# Reshaping a minibinder against a VapC toxin

The starting design is a 91-residue helical minibinder that lays its second and fourth helices against a VapC family toxin from a Bacillota type II toxin-antitoxin system.

Target: MFGEVKPILIDTDVIINHLRGQVQETAFLKRIMIEEEFQGLYSAVTEVELFAAEKVNEAQVNDIKSILDNLKRIELTSAIAQMAGNFLGRFRKSHSLEMPDAIIGASVLICNASLATVNTRHYSFIPGLLLTSPAAFFPG

Starting binder: MSERSLREEYRRRAEELGRRLGDRAAGVLVEMAAEDARADGAPEEEIEELVRRLLAAPRPGETPDERFLRLLSVYQEWLARFRRRRRRRRR

Predicted complex (target, then binder):
């Protein structure tokens, strides 16, 4: 179906790599924000993680705000929270799932989106997730 | 029929329904519920009944969030009742 917008949730590590000057993540983010084919999303948890990062200077704060202003913020709704809790109960011991990743994974499913992340292994055990990475985004 | 074959069958059905409904969260819930019920030792007939309840048609005017929370409640109640029956049988 031509013209259908594809929701894609941007994991924290993609934005961090852009801030650190990684060309691939920068090109990926620009494409998501520019092309009408995509609707870029982020979790409120990612905002927490970005501002908790060590050495966040004024220029980086401005860059973060610019990126997030071009993405749609996904709040921690009751449905997302309860699904994330279910994931934690299920995968915390077996796969060392942490709360931020559980919330991100649940957000992706509830929003019927795909997830863009550098570390696909953090999510590969969560059922139903459509995962991509900046590297895989540019097929031959 | 092996556990592996039954687990794969429920996973396949859940994935197909998630695609058809455009609701991957609901499909994932069905898959997890079937796996949890199997891990707790539920007979195949009870697992099939649970899956059928979870796949019931959406209610009129129900948002996707409301539907997900309702399905989660169905699953949680079923599991609690099943676990109470298992505890009584240990006596």
């Amino acid at each position: 179906m031509f013209g259908e917008v594809k929701p894609i949730l941007i994991d924290t590590d993609v934005i961090i790599n852009h801030l650190r000057g990684q060309v691939q993540e920068t090109a990926f983010l620009k494409r998501i924000m520019i092309e009408e084919e995509f609707q870029g999303l982020y979790s409120a948890v990612t905002e927490v993680e970005l501002f908790a990062a060590e050495k966040v200077n004024e220029a980086q704060v401005n860059d973060i705000k610019s990126i997030l202003d071009n993405l749609k913020r996904i709040e921690l709704t009751s449905a997302i929270a309860q699904m994330a809790g279910n994931f934690l109960g299920r995968f915390r011991k077996s796969h060392s799932l942490e709360m931020p990743d559980a919330i991100i994974g649940a957000s992706v499913l509830i929003c019927n989106a795909s997830l863009a992340t550098v570390n696909t292994r953090h999510y590969s055990f969560i059922p139903g997730l459509l995962l991509t990475s900046p590297a895989a985004f540019f097929p031959g | 029929m092996s556990e592996r074959s039954l687990r794969e069958e429920y996973r396949r059905r859940a994935e197909e329904l998630g695609r058809r409904l455009g609701d991957r969260a609901a499909g994932v819930l069905v898959e997890m519920a079937a796996e949890d019920a199997r891990a707790d030792g539920a007979p195949e007939e009870e697992i099939e009944e649970l899956v059928r309840r979870l796949l019931a048609a959406p209610r009129p005017g129900e948002t996707p969030d409301e539907r997900f929370l309702r399905l989660l409640s169905v699953y949680q109640e079923w599991l609690a009742r099943f676990r109470r029956r298992r505890r009584r049988r240990r006596r």

On binder helix 2, R24 hydrogen-bonds to the target's loops, A25, V28 and M32 cover a hydrophobic patch around target M83, F87 and L109, and E35 and D36 form salt bridges with target R90. Helix 4 sets D65, F68, L69 and L72 along the target helix bearing A79 and Q82.

Every structure and binding outcome here is computed, not measured.

## E31R + D65S + Y75S

Should we worry that E31R + D65S + Y75S will hurt binding? Yes, binding is predicted to worsen.

D65 originally rests on target A79, E31 grazes target P127, and Y75 has no lasting contact. The variant cannot be placed reliably, leaving the cause open.

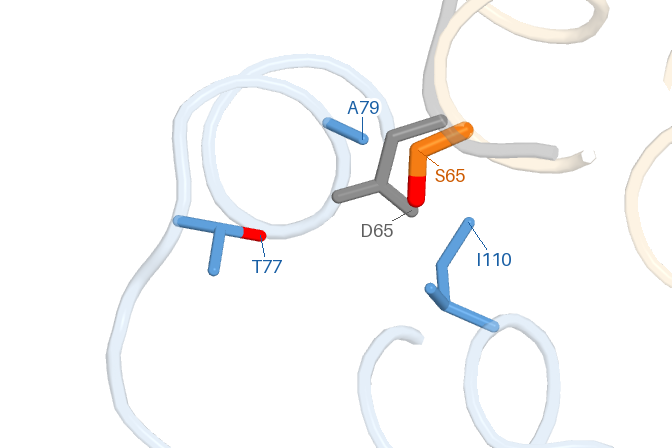
D65S beside target T77, A79 and I110, with the old side chain gray, the new one orange and target residues blue. These views use one predicted model apiece and draw its polar contacts as dashes; a bond that most other predictions lack is treated as absent in the text.

## R24K + E35K + L72R

Would R24K + E35K + L72R bind any differently from the starting design? Yes, far more weakly, by prediction.

No dependable bound arrangement emerges. Lysine may fail to reproduce R24's hydrogen bonds, E35K puts a positive charge where an acid paired with target R90, and L72R adds another near target Q82.

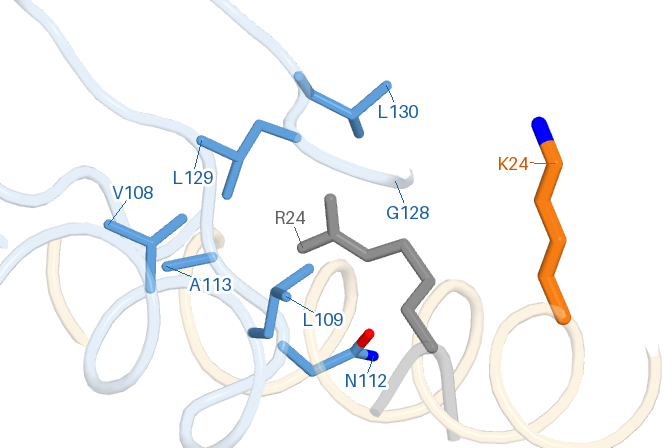
R24K, overlaid on the earlier pose, near target L109, N112 and A113.

## R24E + E35N

Can we order R24E + E35N without fear of losing binding? No, predicted binding drops sharply.

The variant finds no convincing position. Glutamate's side chain cannot donate R24's hydrogen bonds to the target backbone, and asparagine cannot form E35's salt bridge with target R90. Either loss could matter.

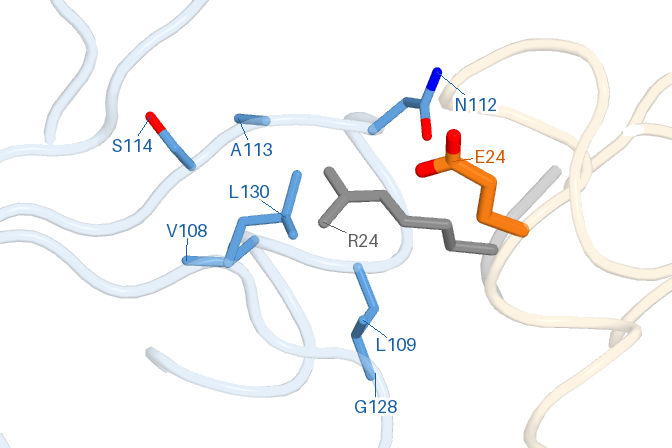
R24E, overlaid on the earlier pose, near target N112, A113 and G128.

## E31D + L69F

Does E31D + L69F improve, impair or maintain binding? It is expected to impair it severely.

L69 fits against target S78, A79 and Q82, where a rigid ring may be too bulky. With no trustworthy pose, and E31 shortened too, that remains an inference.

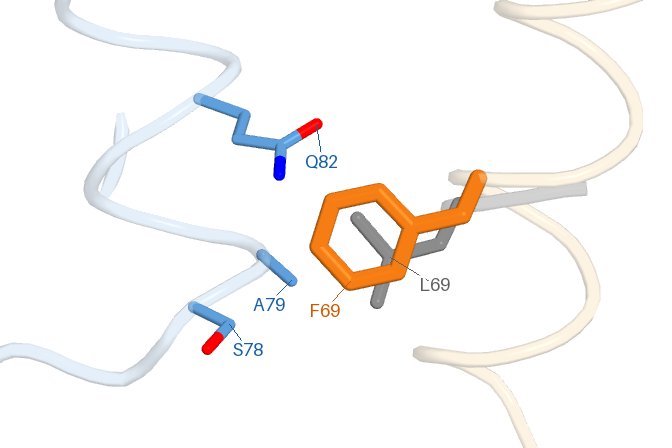
L69F beside target S78, A79 and Q82.

## E31L + F68V

Is there reason to fear E31L + F68V? No, it is predicted to enhance binding, and it becomes the parent sequence, the base for further replacements.

V68 keeps F68's contacts with target A79 and I110 but leaves target M83, which binder L29 now meets. D65 gains a hydrogen bond to target T77, while L31 makes no stable contact. The smaller valine may let the helices settle differently, though neither replacement is tested alone.

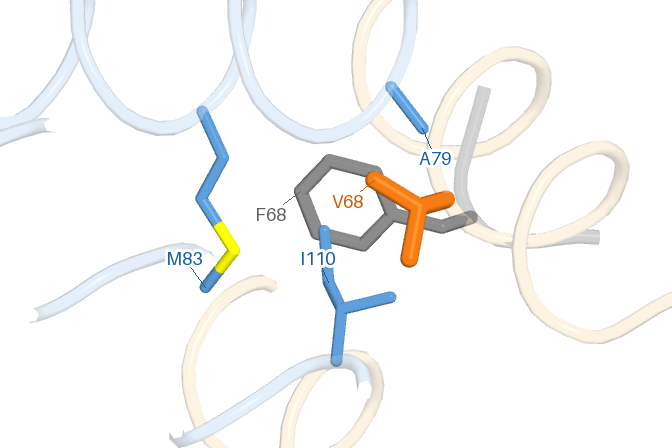
F68V beside target A79, M83 and I110.

## R7Y + L69N

Would R7Y + L69N change how tightly the parent sequence binds? Yes, modelled binding is weaker.

On helix 1, tyrosine touches target F125 just as R7 does. N69 keeps only target A79, suggesting that a small polar side chain covers this surface less well than leucine.

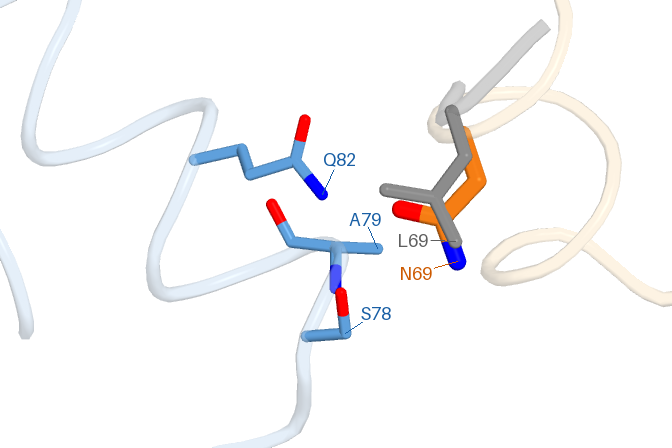
L69N beside target S78, A79 and Q82.

## R11L + R24K + M32Q + L72I

Is R11L + R24K + M32Q + L72I safe to order? No, binding is expected to fall steeply.

K24 only brushes the loops where arginine packed and hydrogen-bonded. Q32 retains target R90 but loses methionine's hydrophobic partners, target F87 and P127. Those losses plausibly outweigh I72's added contact with target M83. L11 has no lasting partner.

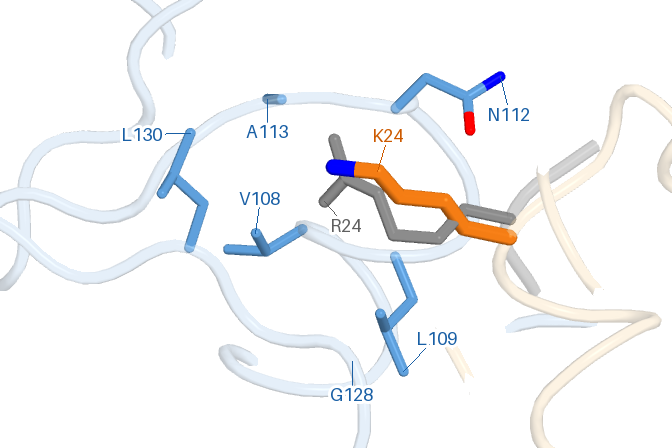
R24K among target L109, N112, A113 and L130.

## R24Q + V28S + Y75F

Will R24Q + V28S + Y75F help, harm or preserve binding? It is predicted to help, and all three replacements carry forward.

Q24 keeps the hydrogen bond to target A113's backbone, and its own backbone bonds to target N112. S28 trades valine's packing against target M83 and L109 for a hydrogen bond to target P127's backbone. Binder A25 also gains a backbone-to-backbone bond with target L109, so smaller side chains may seat helix 2 more closely. F75, like the tyrosine, has no steady partner.

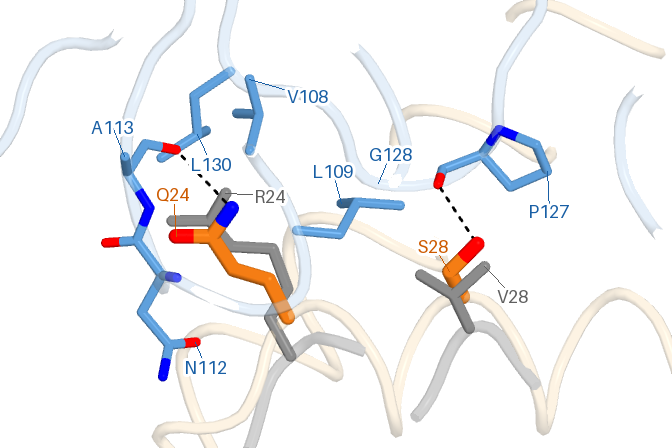
R24Q + V28S near target L109, N112, A113 and P127.

## G18A + E35T

Might G18A + E35T wreck binding? Yes, the prediction is much worse.

G18 has no regular target contact, whereas E35 pairs with target R90. Losing that salt bridge to a short, neutral threonine is the likelier cause, but there is no reliable pose to check.

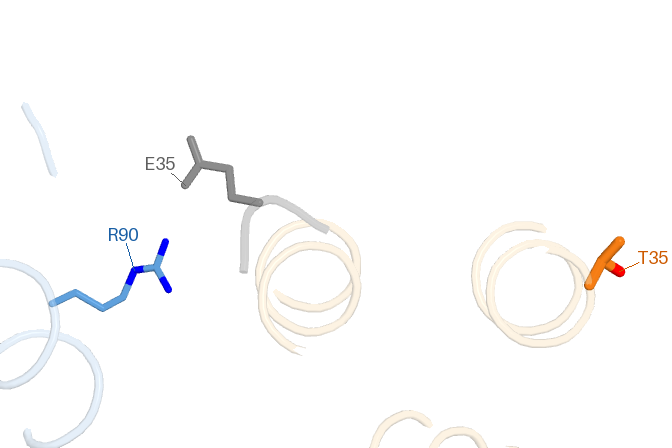
E35T, overlaid on the earlier pose, beside target R90.

## S28F + L69W

Does S28F + L69W bind differently from the parent sequence? Yes, computed binding is far weaker.

Phenylalanine removes the hydroxyl that bonds to target P127, and tryptophan adds bulk where leucine meets target A79 and Q82. Crowding on either helix could explain why no credible complex appears.

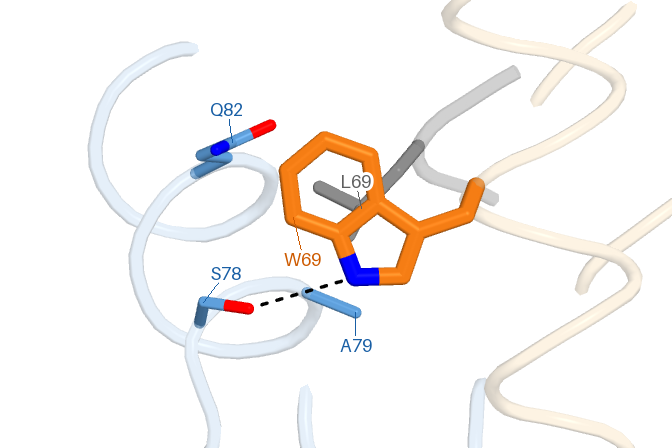
L69W beside target S78, A79 and Q82.

## D23S + L31I + L72N + R87G

Could we order D23S + L31I + L72N + R87G without sacrificing binding? Yes, binding is predicted to improve, making this the parent sequence.

Where L72 simply leans on target Q82, N72 hydrogen-bonds to both target Q82 and N86, amide meeting amide. Binder R7 also gains a bond to target H95. S23 still just skims target N112, and I31 and G87 make no sustained contact. N72 offers the most visible explanation, but the gain belongs to the set.

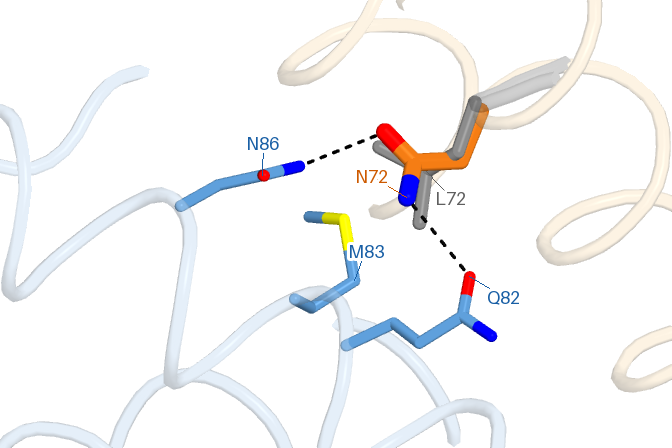
L72N beside target Q82, M83 and N86.

## G18A + R52E + R59P + N72L

Does G18A + R52E + R59P + N72L raise, lower or maintain affinity? It is expected to roughly maintain it, and the parent sequence stays.

L72 replaces the hydrogen bonds to target Q82 and N86 with packing, so those bonds appear dispensable. The other three positions have no steady target contact. Tolerance of G18A here also points toward E35T in their earlier pairing.

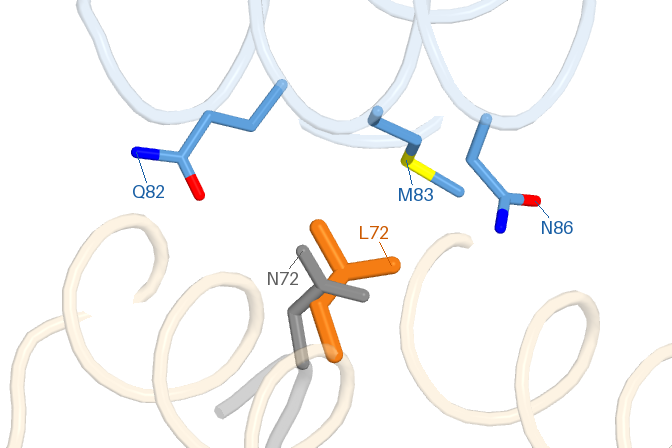
N72L beside target Q82, M83 and N86.

## S28Y + L29Y

Should S28Y + L29Y worry us? Yes, modelled binding worsens.

Y28 spreads over the hydrophobic patch and hydrogen-bonds to target N86 and R90, while Y29 keeps leucine's contact with target M83. But serine's bond to target P127 goes, as do M32's contact with target F87 and E35's salt bridge. The rings may gain their contacts at their neighbours' expense.

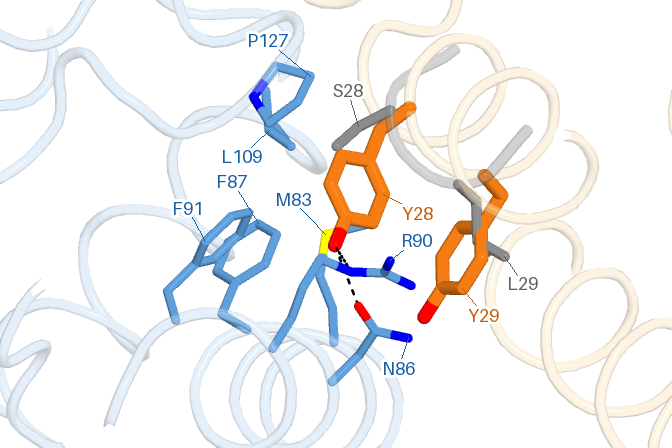
S28Y + L29Y among target M83, N86, F87, R90 and P127.

## R11E + S28V + V68F

Would R11E + S28V + V68F shift binding either way? No, it is predicted to be essentially unchanged, so the parent sequence stands.

V28 exchanges serine's hydrogen bond for packing on target M83, F87 and L109, F68 adds target Q82, and position 11 stays peripheral. Gains and losses may cancel, which cautions against crediting earlier improvements to S28 or V68 alone.

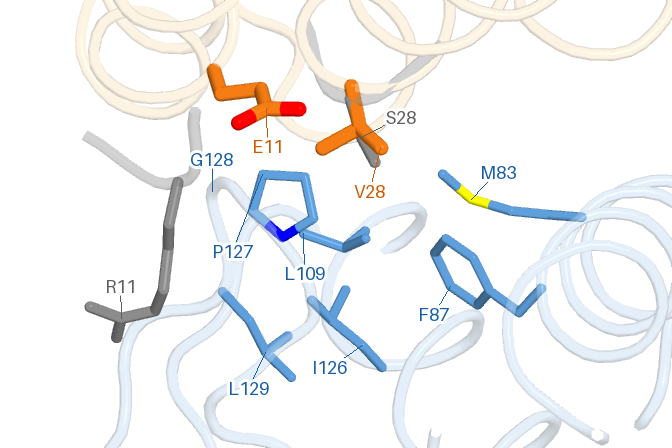
S28V + R11E near target M83, F87, L109 and P127.

## D65E + L69P

Can we order D65E + L69P and count on keeping binding? No, predicted binding drops.

E65 preserves the hydrogen bond to target T77, but P69 loses leucine's contacts with target S78 and Q82. Binder V68 and N72 each lose a contact too, consistent with proline disturbing helix 4.

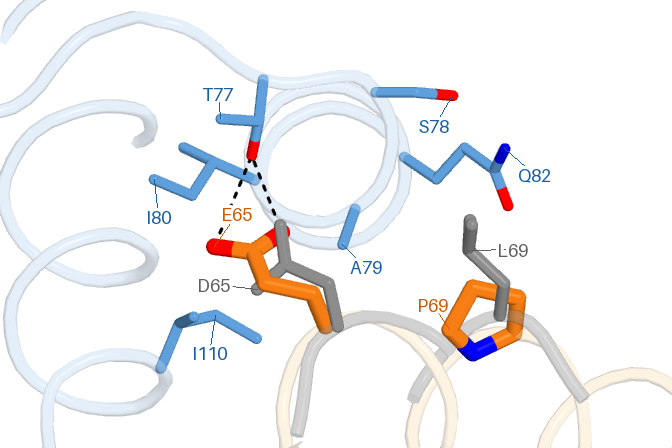
D65E + L69P along target T77, S78, A79 and Q82.

## D36E + A39D

Will D36E + A39D strengthen, weaken or preserve binding? It is expected to strengthen it, and both replacements join the parent sequence.

Position 36 gives up its salt bridge with target R90, and D39, replacing an alanine with no stable contact, forms one a helical turn later. Binder R11 also bonds to target S124's backbone. The relocated acid may meet the arginine at a better angle.

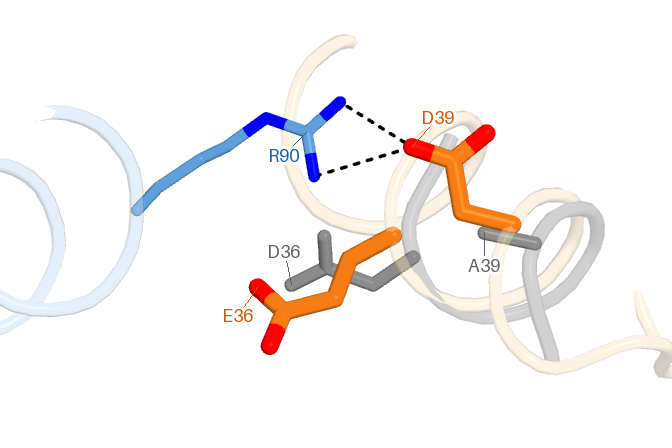
D36E + A39D beside target R90.

## L29F + E35T + P60L

Is L29F + E35T + P60L a threat to binding? Yes, binding is predicted to weaken.

F29 only grazes target M83 and N86, and loop residue L60 has no partner. T35 rests on target R90, which E35 was only brushing, and binder R7 loses target F125. Less negative charge near the target's arginine may matter, but the contacts give no clear explanation.

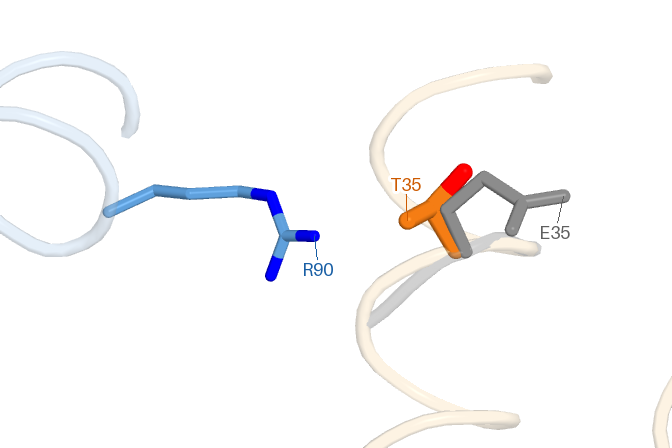
E35T beside target R90.

## The resulting design

The best design overall comes from the D36E + A39D step. It has a confidently modelled interface and is predicted to bind far better than the start.

Final binder: MSERSLREEYRRRAEELGRRLGSQAAGSLVIMAAEEARDDGAPEEEIEELVRRLLAAPRPGETPDERVLRLNSVFQEWLARFRRRRGRRRR

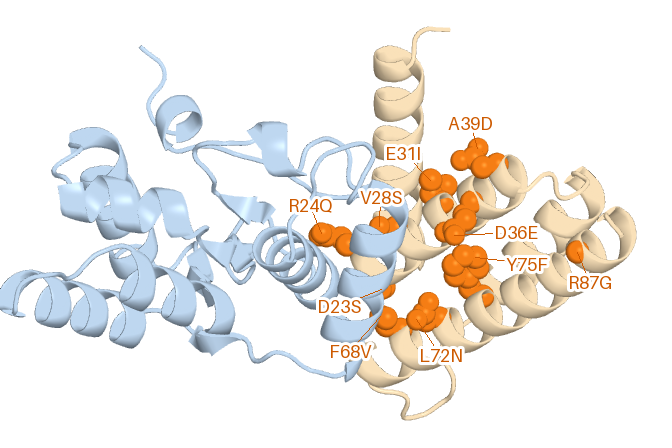
The final complex, with the target pale blue, the binder pale orange and side chains that differ from the start as orange spheres.

## What this target wants

Every step combines replacements, so preferences at single positions are inferences.

On binder helix 2, the predictions favor hydrogen bonds to the target's backbone, from Q24, A25 and S28, and a hydrophobic M32 against target F87. Position 28 suits a compact serine or valine. They also favor acids facing target R90, with D39 forming the salt bridge and E35 retained nearby.

On helix 4, they favor D65 bonding to target T77, valine or phenylalanine at 68 over target A79 and I110, and leucine at 69. Position 72 accepts asparagine or leucine beside target Q82 and N86. Helix 1 adds R7, R11, A14 and E15 along the target loop from S124 to L130.

The predictions argue against lysine or glutamate at binder position 24, aromatic rings at 28 or 29, removing the acid at 35, and making L69 bulkier, polar or a proline.